Engineer: The target is a DUF5615 domain-containing protein from Caloramator, possibly a single domain of it: MIISIDDSLVDLYNQLKNLGYDVHKISENITSDAYIYSEKTTPLYKLNSMIEAKEGGSLMINCDNMDLKDIIYSIHHKTYTPLF

The starting minibinder is: SEAERFFRFLKRNLHNINPRDVVRGILRFIAQYESKKEREDKAKFFVRNLGLSSKDKREMIRYARDIKENHAEKYGIPKEVIDIFIEQLKRN

A model of the two together, with the target as the first chain:
Amino acid sequence: MIISIDDSLVDLYNQLKNLGYDVHKISENITSDAYIYSEKTTPLYKLNSMIEAKEGGSLMINCDNMDLKDIIYSIHHKTYTPLF
Amino acid sequence: SEAERFFRFLKRNLHNINPRDVVRGILRFIAQYESKKEREDKAKFFVRNLGLSSKDKREMIRYARDIKENHAEKYGIPKEVIDIFIEQLKRN
């Protein structure tokens, strides 16, 4: 699983890297299975111009109001229900 | 166009994005335009082209209303933009 994260999210990047995840910065332009961003720094409509998601789609994780456990859960359990 | 690029991004990833984030993303995109007509045209574009079921539209209206009441000021989304989007969801 390849993960890209907003360049501004330095602490989260380091935490995921230290846990052994294959994590990269969005500026590296690596097509990824999951993208982690903060709406505070990079709204979704801007993110679309910064990345090339997979043809079948990539997971978009807004990390606002999420702790590390929430983010890890989202990485392993892609589940968005239409009722959110 | 910028709208077409964002539309393609949303369509490709629609089931991989939190639905609330989809609604907020569209609203913030539409808010970039100044005129009511441009905002209406952009809102109509997304609503007509995303392939939304009646259930999807009702859920998006619910999220948009929650954003209007609780989060619009935080993200700089004019309430007019939210009202325009809701109206287009109802009409289309």
């Amino acid at each position: 699983m390849i993960i890209s994260i907003d360049d501004s999210l330095v602490d989260l990047y380091n935490q995921l890297k230290n846990l052994g995840y294959d994590v990269h910065k969005i500026s590296e332009n690596i097509t990824s299975d999951a993208y982690i961003y903060s709406e505070k720094t990079t709204p979704l409509y801007k993110l679309n111009s910064m990345i090339e998601a997979k043809e079948g789609g990539s997971l978009m994780i807004n990390c606002d109001n999420m702790d590390l456990k929430d983010i890890i859960y989202s990485i392993h359990h892609k589940t968005y229900t239409p009722l959110f | 166009s910028e709208a077409e690029r964002f539309f393609r991004f949303l369509k490709r990833n629609l089931h991989n994005i939190n639905p609330r984030d989809v609604v907020r993303g569209i609203l913030r995109f539409i808010a970039q335009y100044e005129s009511k007509k441009e905002r209406e045209d952009k809102a109509k574009f997304f609503v007509r082209n995303l392939g939304l079921s009646s259930k999807d539209k009702r859920e998006m209206i619910r999220y948009a209303r929650d954003i209007k009441e609780n989060h619009a000021e935080k993200y700089g989304i004019p309430k007019e933009v939210i009202d325009i989007f809701i109206e287009q969801l109802k009409r289309n």

Analyst: All structures and effects here are predicted, and none comes from a measurement.

Engineer: Do V22Y and R28F, in the binder's second helix, make it a stronger or weaker binder?

Analyst: Much weaker, by prediction. Binder Arg28 forms a salt bridge and a backbone hydrogen bond with target Glu39, and lies against target Pro43 and Tyr45. Phenylalanine, with no charge or side-chain donor, keeps only Tyr45. Position 22 just grazes target Leu44 either way, so the lost polar bonds are the likelier cause.

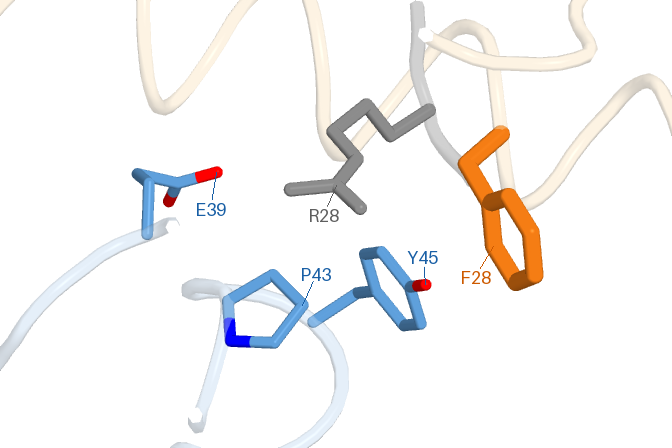
R28F beside target Glu39, Pro43 and Tyr45, with the old side chain gray, the new one orange and target residues blue. In every panel, a dashed line is a polar contact in that particular model; some don't hold up in repeat predictions, and the text doesn't count them.

Engineer: What's the binding verdict on P19Y, R28K and Q32W, in that same helix?

Analyst: Unfavorable: far weaker predicted binding. Binder Pro19 originally touches target Phe84, and Gln32 joins Arg28 against target Tyr45. The new rings may be too bulky, but the variant has no reliable placement to check that against.

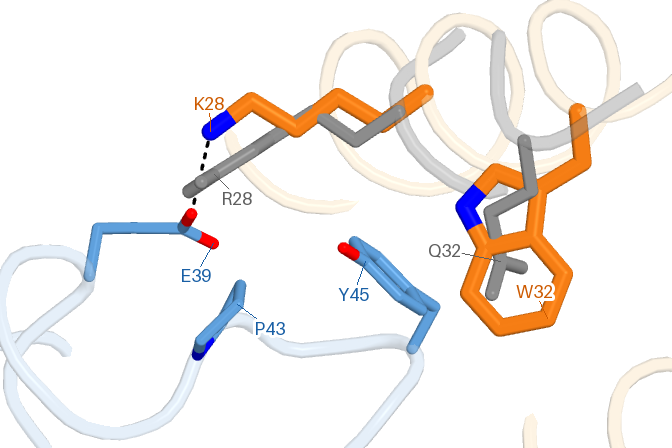
R28K and Q32W with target Glu39, Pro43 and Tyr45.

Engineer: Would D21G and Q32S, also in helix two, be worth keeping?

Analyst: No, predicted binding declines steeply. Glycine has no side chain to replace binder Asp21's hydrogen bond to target Asn62, and it tends to loosen helices. Serine has less reach toward target Tyr45 than glutamine. Either could matter, since the new complex is unresolved.

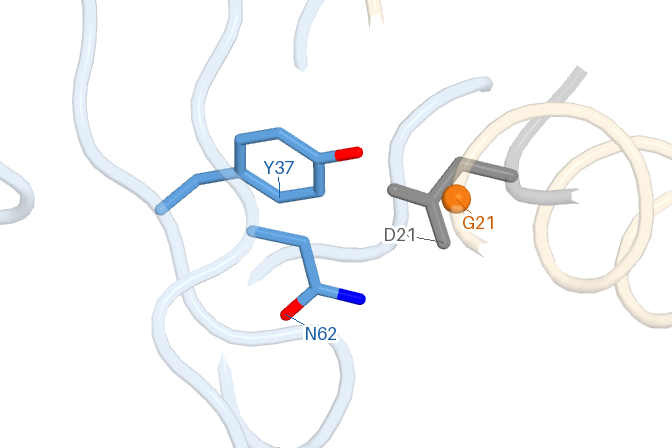
D21G with target Tyr37 and Asn62.

Engineer: Do F9W, R28K and Y63F damage the interface?

Analyst: Yes, binding likely suffers badly. Binder Phe9, in the first helix, nestles among target Leu44, Asn48, Ile51 and Met60, a mostly hydrophobic site that tryptophan may overfill. Lysine also shortens position 28, and binder Tyr63, in helix four against target Leu83, loses its hydroxyl. No dependable arrangement emerges to separate these effects.

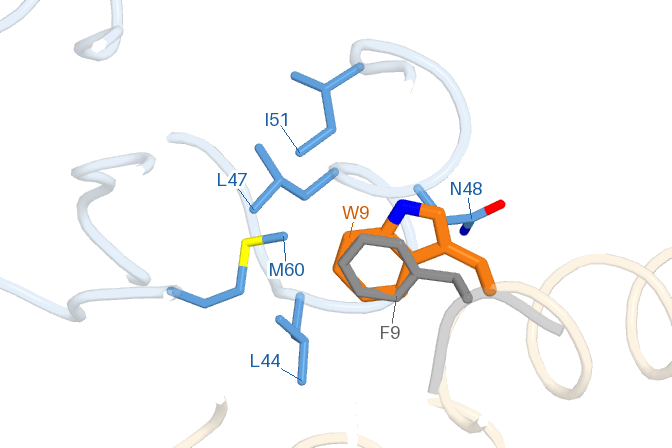
F9W among target Leu44, Leu47, Asn48, Ile51 and Met60.

Engineer: Are F9L and R12E, both in helix one, likely to reinforce the interaction?

Analyst: No, it is likely undermined severely. Leucine offers less surface than Phe9's ring, and binder Arg12 lies against target Glu55, which could repel a glutamate. Both reasons are inferences, as the variant's position on the target is uncertain.

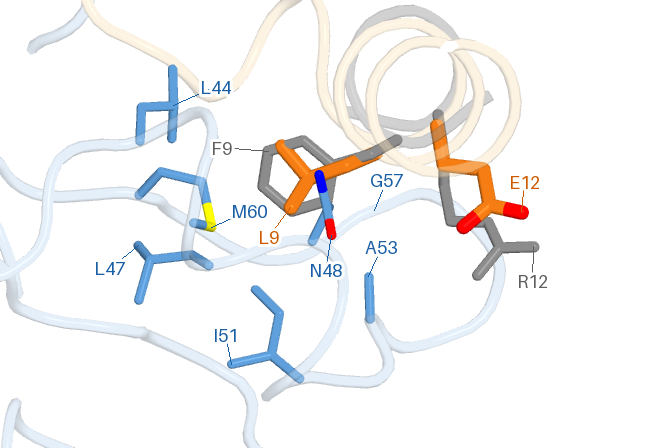
F9L and R12E near target Leu44, Asn48, Ile51, Gly57 and Met60.

Engineer: What's the verdict on F9Y with N13Q?

Analyst: Unfavorable, with much weaker binding expected. Tyrosine brings a hydroxyl to Phe9's greasy site. One turn along, binder Asn13 hydrogen-bonds to the backbone of target Ser58 and touches target Met60, and the longer glutamine may spoil that geometry. The new contacts cannot be read with confidence.

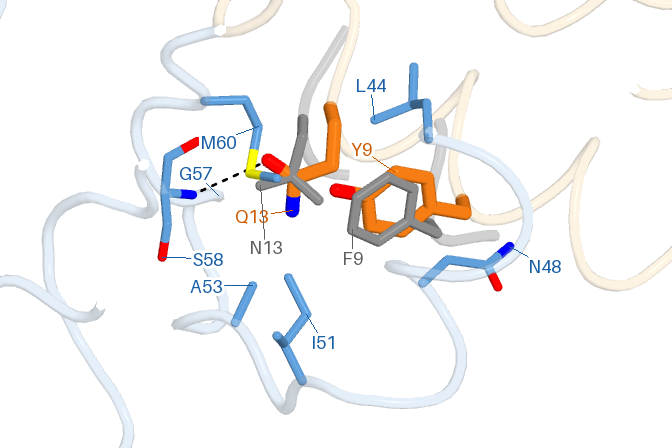
F9Y and N13Q with target Leu44, Ile51, Ser58 and Met60.

Engineer: Is the variant with I17V, D21Y and Q32I stronger or weaker?

Analyst: Far weaker in the predictions, with no clear docking. Binder Ile17, in the loop after helix one, touches target Leu44 and Met60, and valine trims that hydrophobic surface. Tyrosine puts a large ring where Asp21 bonds to target Asn62, while isoleucine replaces the glutamine against target Tyr45. The starting sequence remains the working design.

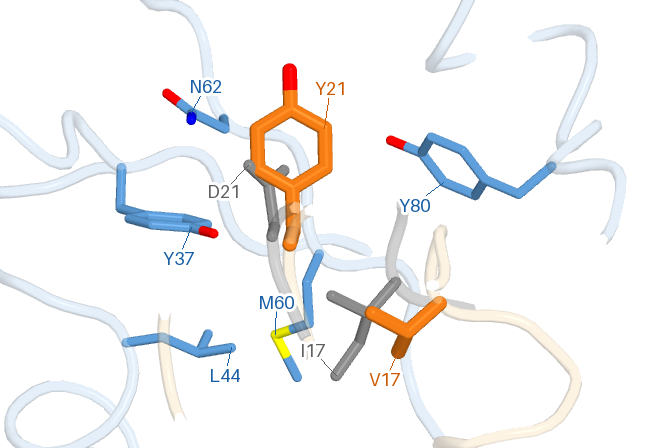
D21Y and I17V, laid onto the earlier design's pose, near target Tyr37, Leu44, Met60, Asn62 and Tyr80.

Engineer: What's the binding verdict on R12L and K74E?

Analyst: Favorable: stronger predicted binding, so both enter the working design. Where binder Arg12 lies against target Glu55, Leu12 settles against target Gly56 and Gly57. Glycines leave backbone exposed, which a nonpolar side chain can plausibly cover. Position 74, in helix four, has no consistent contact before or after. Binder Asp21 also gains a hydrogen bond to target Tyr37, though it now sits near the like charge of target Glu39. Neither change can take sole credit.

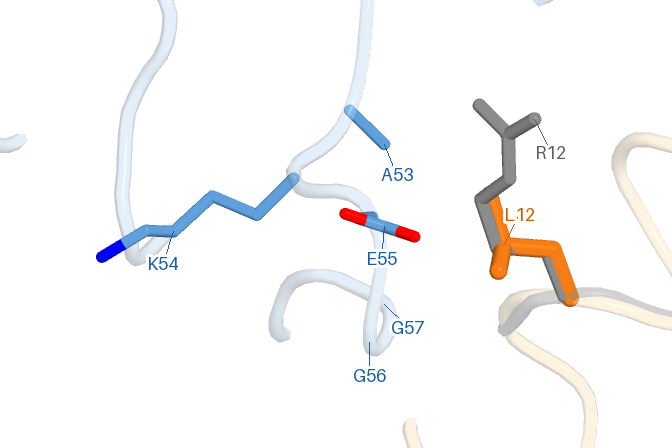
R12L beside target Ala53, Lys54, Glu55, Gly56 and Gly57.

Engineer: Would I17M and P19M be worth keeping?

Analyst: No, modelled binding declines. Binder Met17 keeps isoleucine's contacts with target Leu44 and Met60. Met19 loses proline's faint contact with target Tyr80 and Phe84, and Asp21's bond to Tyr37 goes, although binder Arg24 gains a salt bridge to target Asp64. Proline's rigidity may help shape the start of helix two.

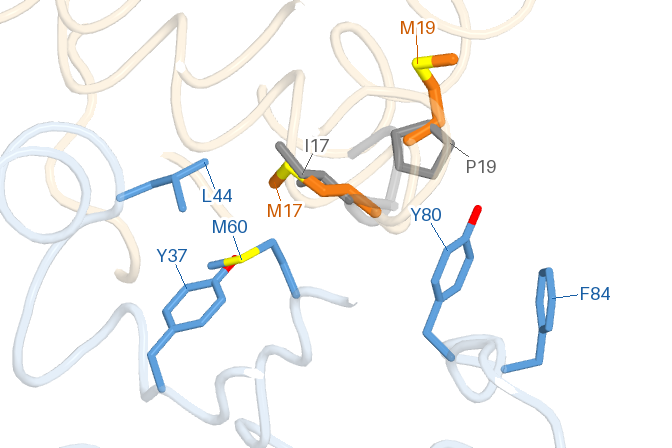
I17M and P19M with target Tyr37, Leu44, Met60, Tyr80 and Phe84.

Engineer: Do N18M and R28E damage the interface?

Analyst: Yes, binding is expected to suffer heavily. Binder loop position 18 touches target Tyr80 with either side chain. Glu28 still meets target Tyr45, but replaces the bonds to target Glu39 with a nearby like charge. Binder Arg24 picks up a salt bridge to Glu39, apparently without making up the loss.

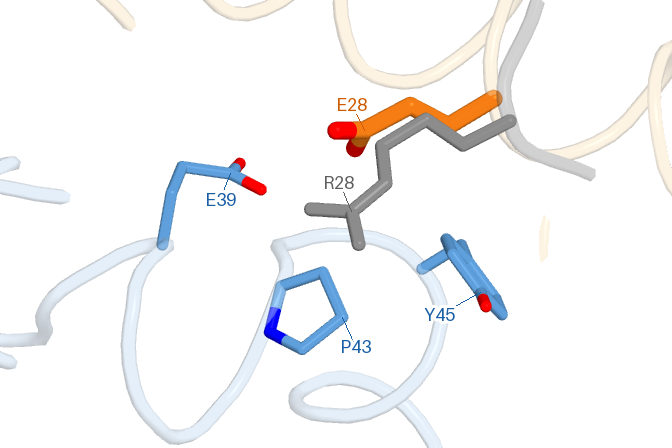
R28E with target Glu39, Pro43 and Tyr45.

Engineer: Are R5K and R28K likely to reinforce the interaction?

Analyst: No, it is likely undermined. In helix one, binder Arg5 touches target Ser49, whereas Lys5 only brushes target Asn48. Lys28 keeps the Glu39 salt bridge and Tyr45 contact, but loses the backbone hydrogen bond and target Pro43. That suggests arginine's reach and broad guanidinium group matter beyond its charge.

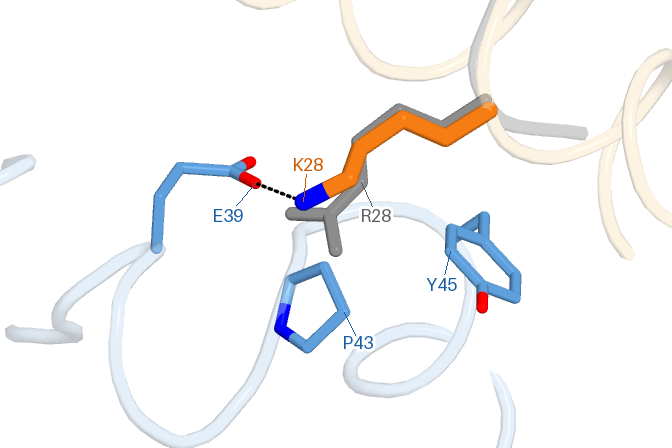
R28K with target Glu39, Pro43 and Tyr45.

Engineer: What's the verdict on D21N with R28E?

Analyst: Unfavorable, with weaker predicted binding. Binder Asn21 keeps the hydrogen bond to target Asn62 and removes a negative charge near target Glu39, but loses the bond to target Tyr37. Meanwhile Glu28 again faces Glu39 with a like charge instead of a salt bridge, which could mask any benefit.

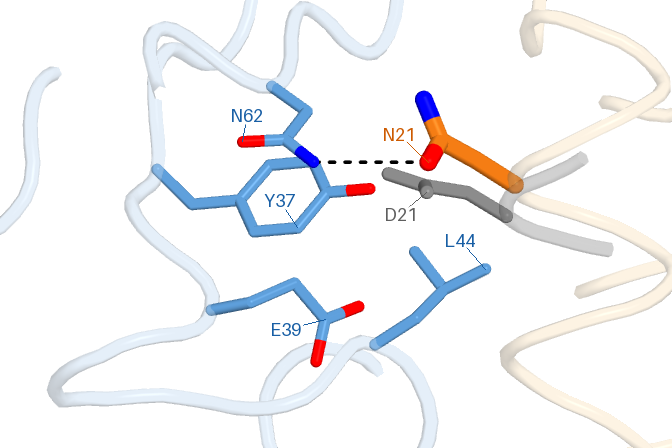
D21N with target Tyr37, Glu39, Leu44 and Asn62.

Engineer: Do N13L and I17D give a stronger or weaker binder?

Analyst: Much weaker, as computed. Leucine's side chain cannot make binder Asn13's hydrogen bond to target Ser58, and aspartate brings a charge to the spot beside hydrophobic target Leu44 and Met60. Both look costly, though the model offers no trustworthy complex.

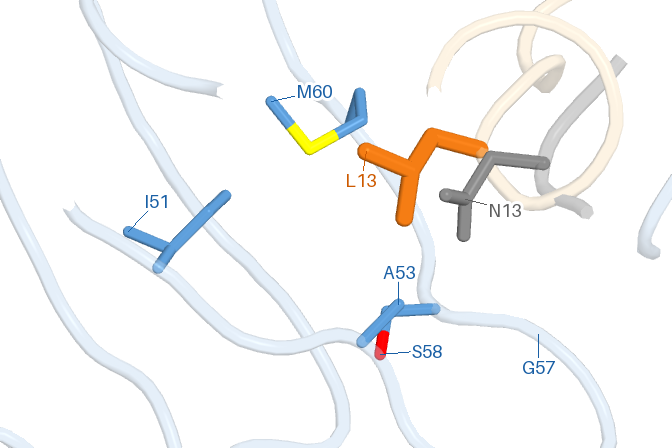
N13L near target Ile51, Ala53, Gly57, Ser58 and Met60.

Engineer: What's the binding verdict on P19I and K55Y?

Analyst: Unfavorable: predicted binding weakens. Binder Ile19 loses proline's light touch on target Tyr80 and Phe84, while position 55, in helix four, makes no lasting contact either way. Binder Val22 and the binder's own Met60 also come away from Phe84, so that hydrophobic edge may be loosening.

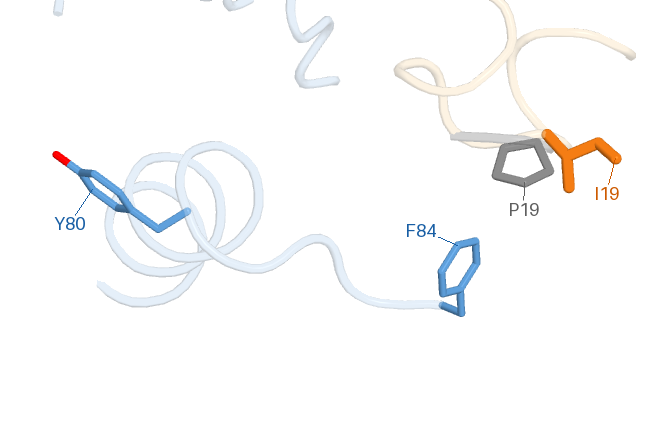
P19I with target Tyr80 and Phe84.

Engineer: Would N13H, R24L and Q88L be worth keeping?

Analyst: Yes, predicted binding improves, and they join the working design. Binder His13 preserves the hydrogen bond to target Ser58's backbone and the contact with target Met60, while its ring also lies against Gly57 and Ser58. In helix two, Leu24 touches target Glu39 as arginine does, and position 88, in helix five, has no regular contact. Binder Val22 and Leu50 gain target Leu83 and Phe84 respectively, though Ile17 loses target Leu44. Histidine's added surface is a plausible contributor, but it is not tested alone.

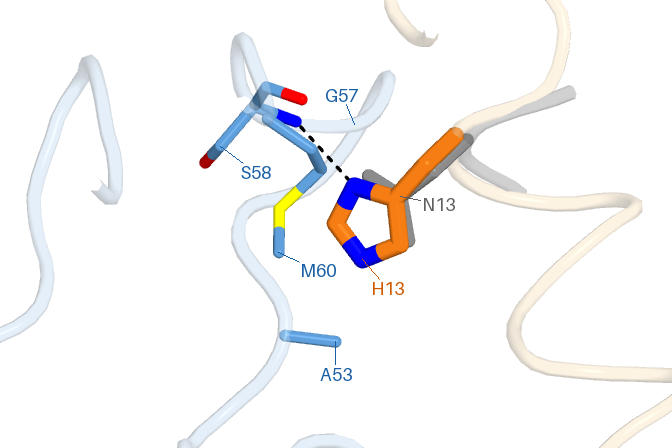
N13H with target Ala53, Gly57, Ser58 and Met60.

Engineer: Do P19W, F29E and M60S damage the interface?

Analyst: Yes, binding likely suffers greatly. Binder Pro19 now touches target Tyr80 and Leu83, and tryptophan keeps only Leu83. Binder Phe29, in helix two, rests against target Tyr45, which glutamate scarcely reaches. Serine drops the contact between binder Met60, in helix four, and Leu83. Hydrophobic contact thins in separate regions, which probably explains the fall.

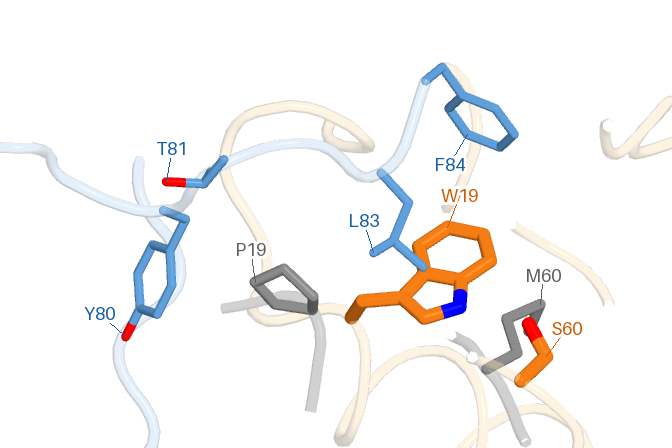
P19W and M60S with target Tyr80, Thr81, Leu83 and Phe84.

Engineer: Are R5Q and I17M likely to reinforce the interaction?

Analyst: Yes, it is likely reinforced, and both are carried forward. Binder position 5 only skims target Asn48 with either residue. Ile17 at this stage touches just target Met60, and the longer, flexible methionine reaches Leu44 too. I17M accompanies a loss earlier, when isoleucine still reaches both, so its value may depend on context, or P19M may explain that loss. R5Q could also contribute here.

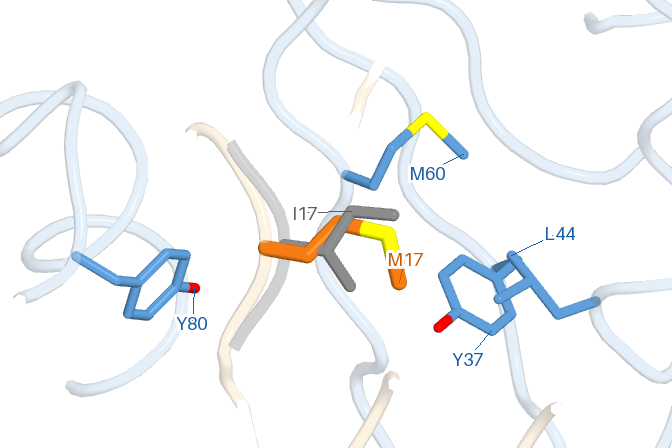
I17M with target Tyr37, Leu44, Met60 and Tyr80.

Engineer: Which design is best overall?

Analyst: The one carrying R5Q, R12L, N13H, I17M, R24L, K74E and Q88L, predicted to bind far better than the start, with a confidently modelled interface: SEAEQFFRFLKLHLHNMNPRDVVLGILRFIAQYESKKEREDKAKFFVRNLGLSSKDKREMIRYARDIKENHAEEYGIPKEVIDIFIELLKRN

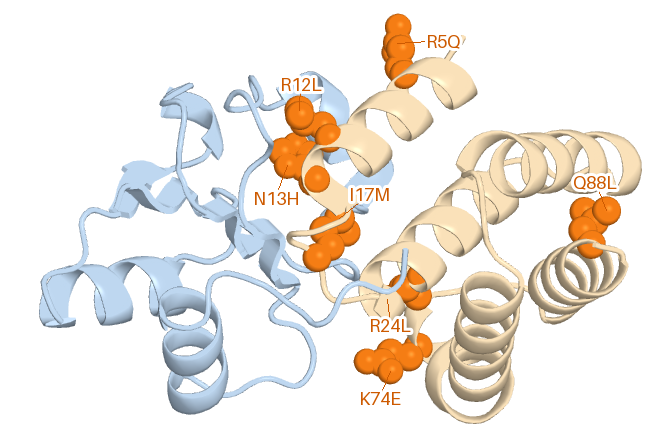
The whole final complex, with the target pale blue, the binder pale orange and side chains that differ from the start as orange spheres.

Engineer: What does this target want from a binder?

Analyst: The predictions favor hydrophobic cover for target Leu44, Ile51 and Met60, supplied by binder Phe9 with help from Phe6 and Met17. Beside it, they favor nonpolar Leu12 over the target's glycines and a hydrogen-bonding ring, His13, at target Ser58. Binder Asn16 pairs backbone to backbone with target Met60, and Asp21 bonds to target Asn62.

They favor arginine at binder position 28 for target Glu39, with Phe6, Phe29 and Gln32 around target Tyr45. Binder Pro19, Leu14, Leu52 and Met60 cover target Leu83 and Phe84. In the final model, binder Glu74 also forms a salt bridge with target Lys40, a contact not seen when that change first appears.

They disfavor replacing binder Phe9, Pro19, Asp21, Arg28 or Gln32, especially with an acid at 28, and putting charges against the target's hydrophobic patches. Since every round combines changes, these preferences for individual positions remain inferences.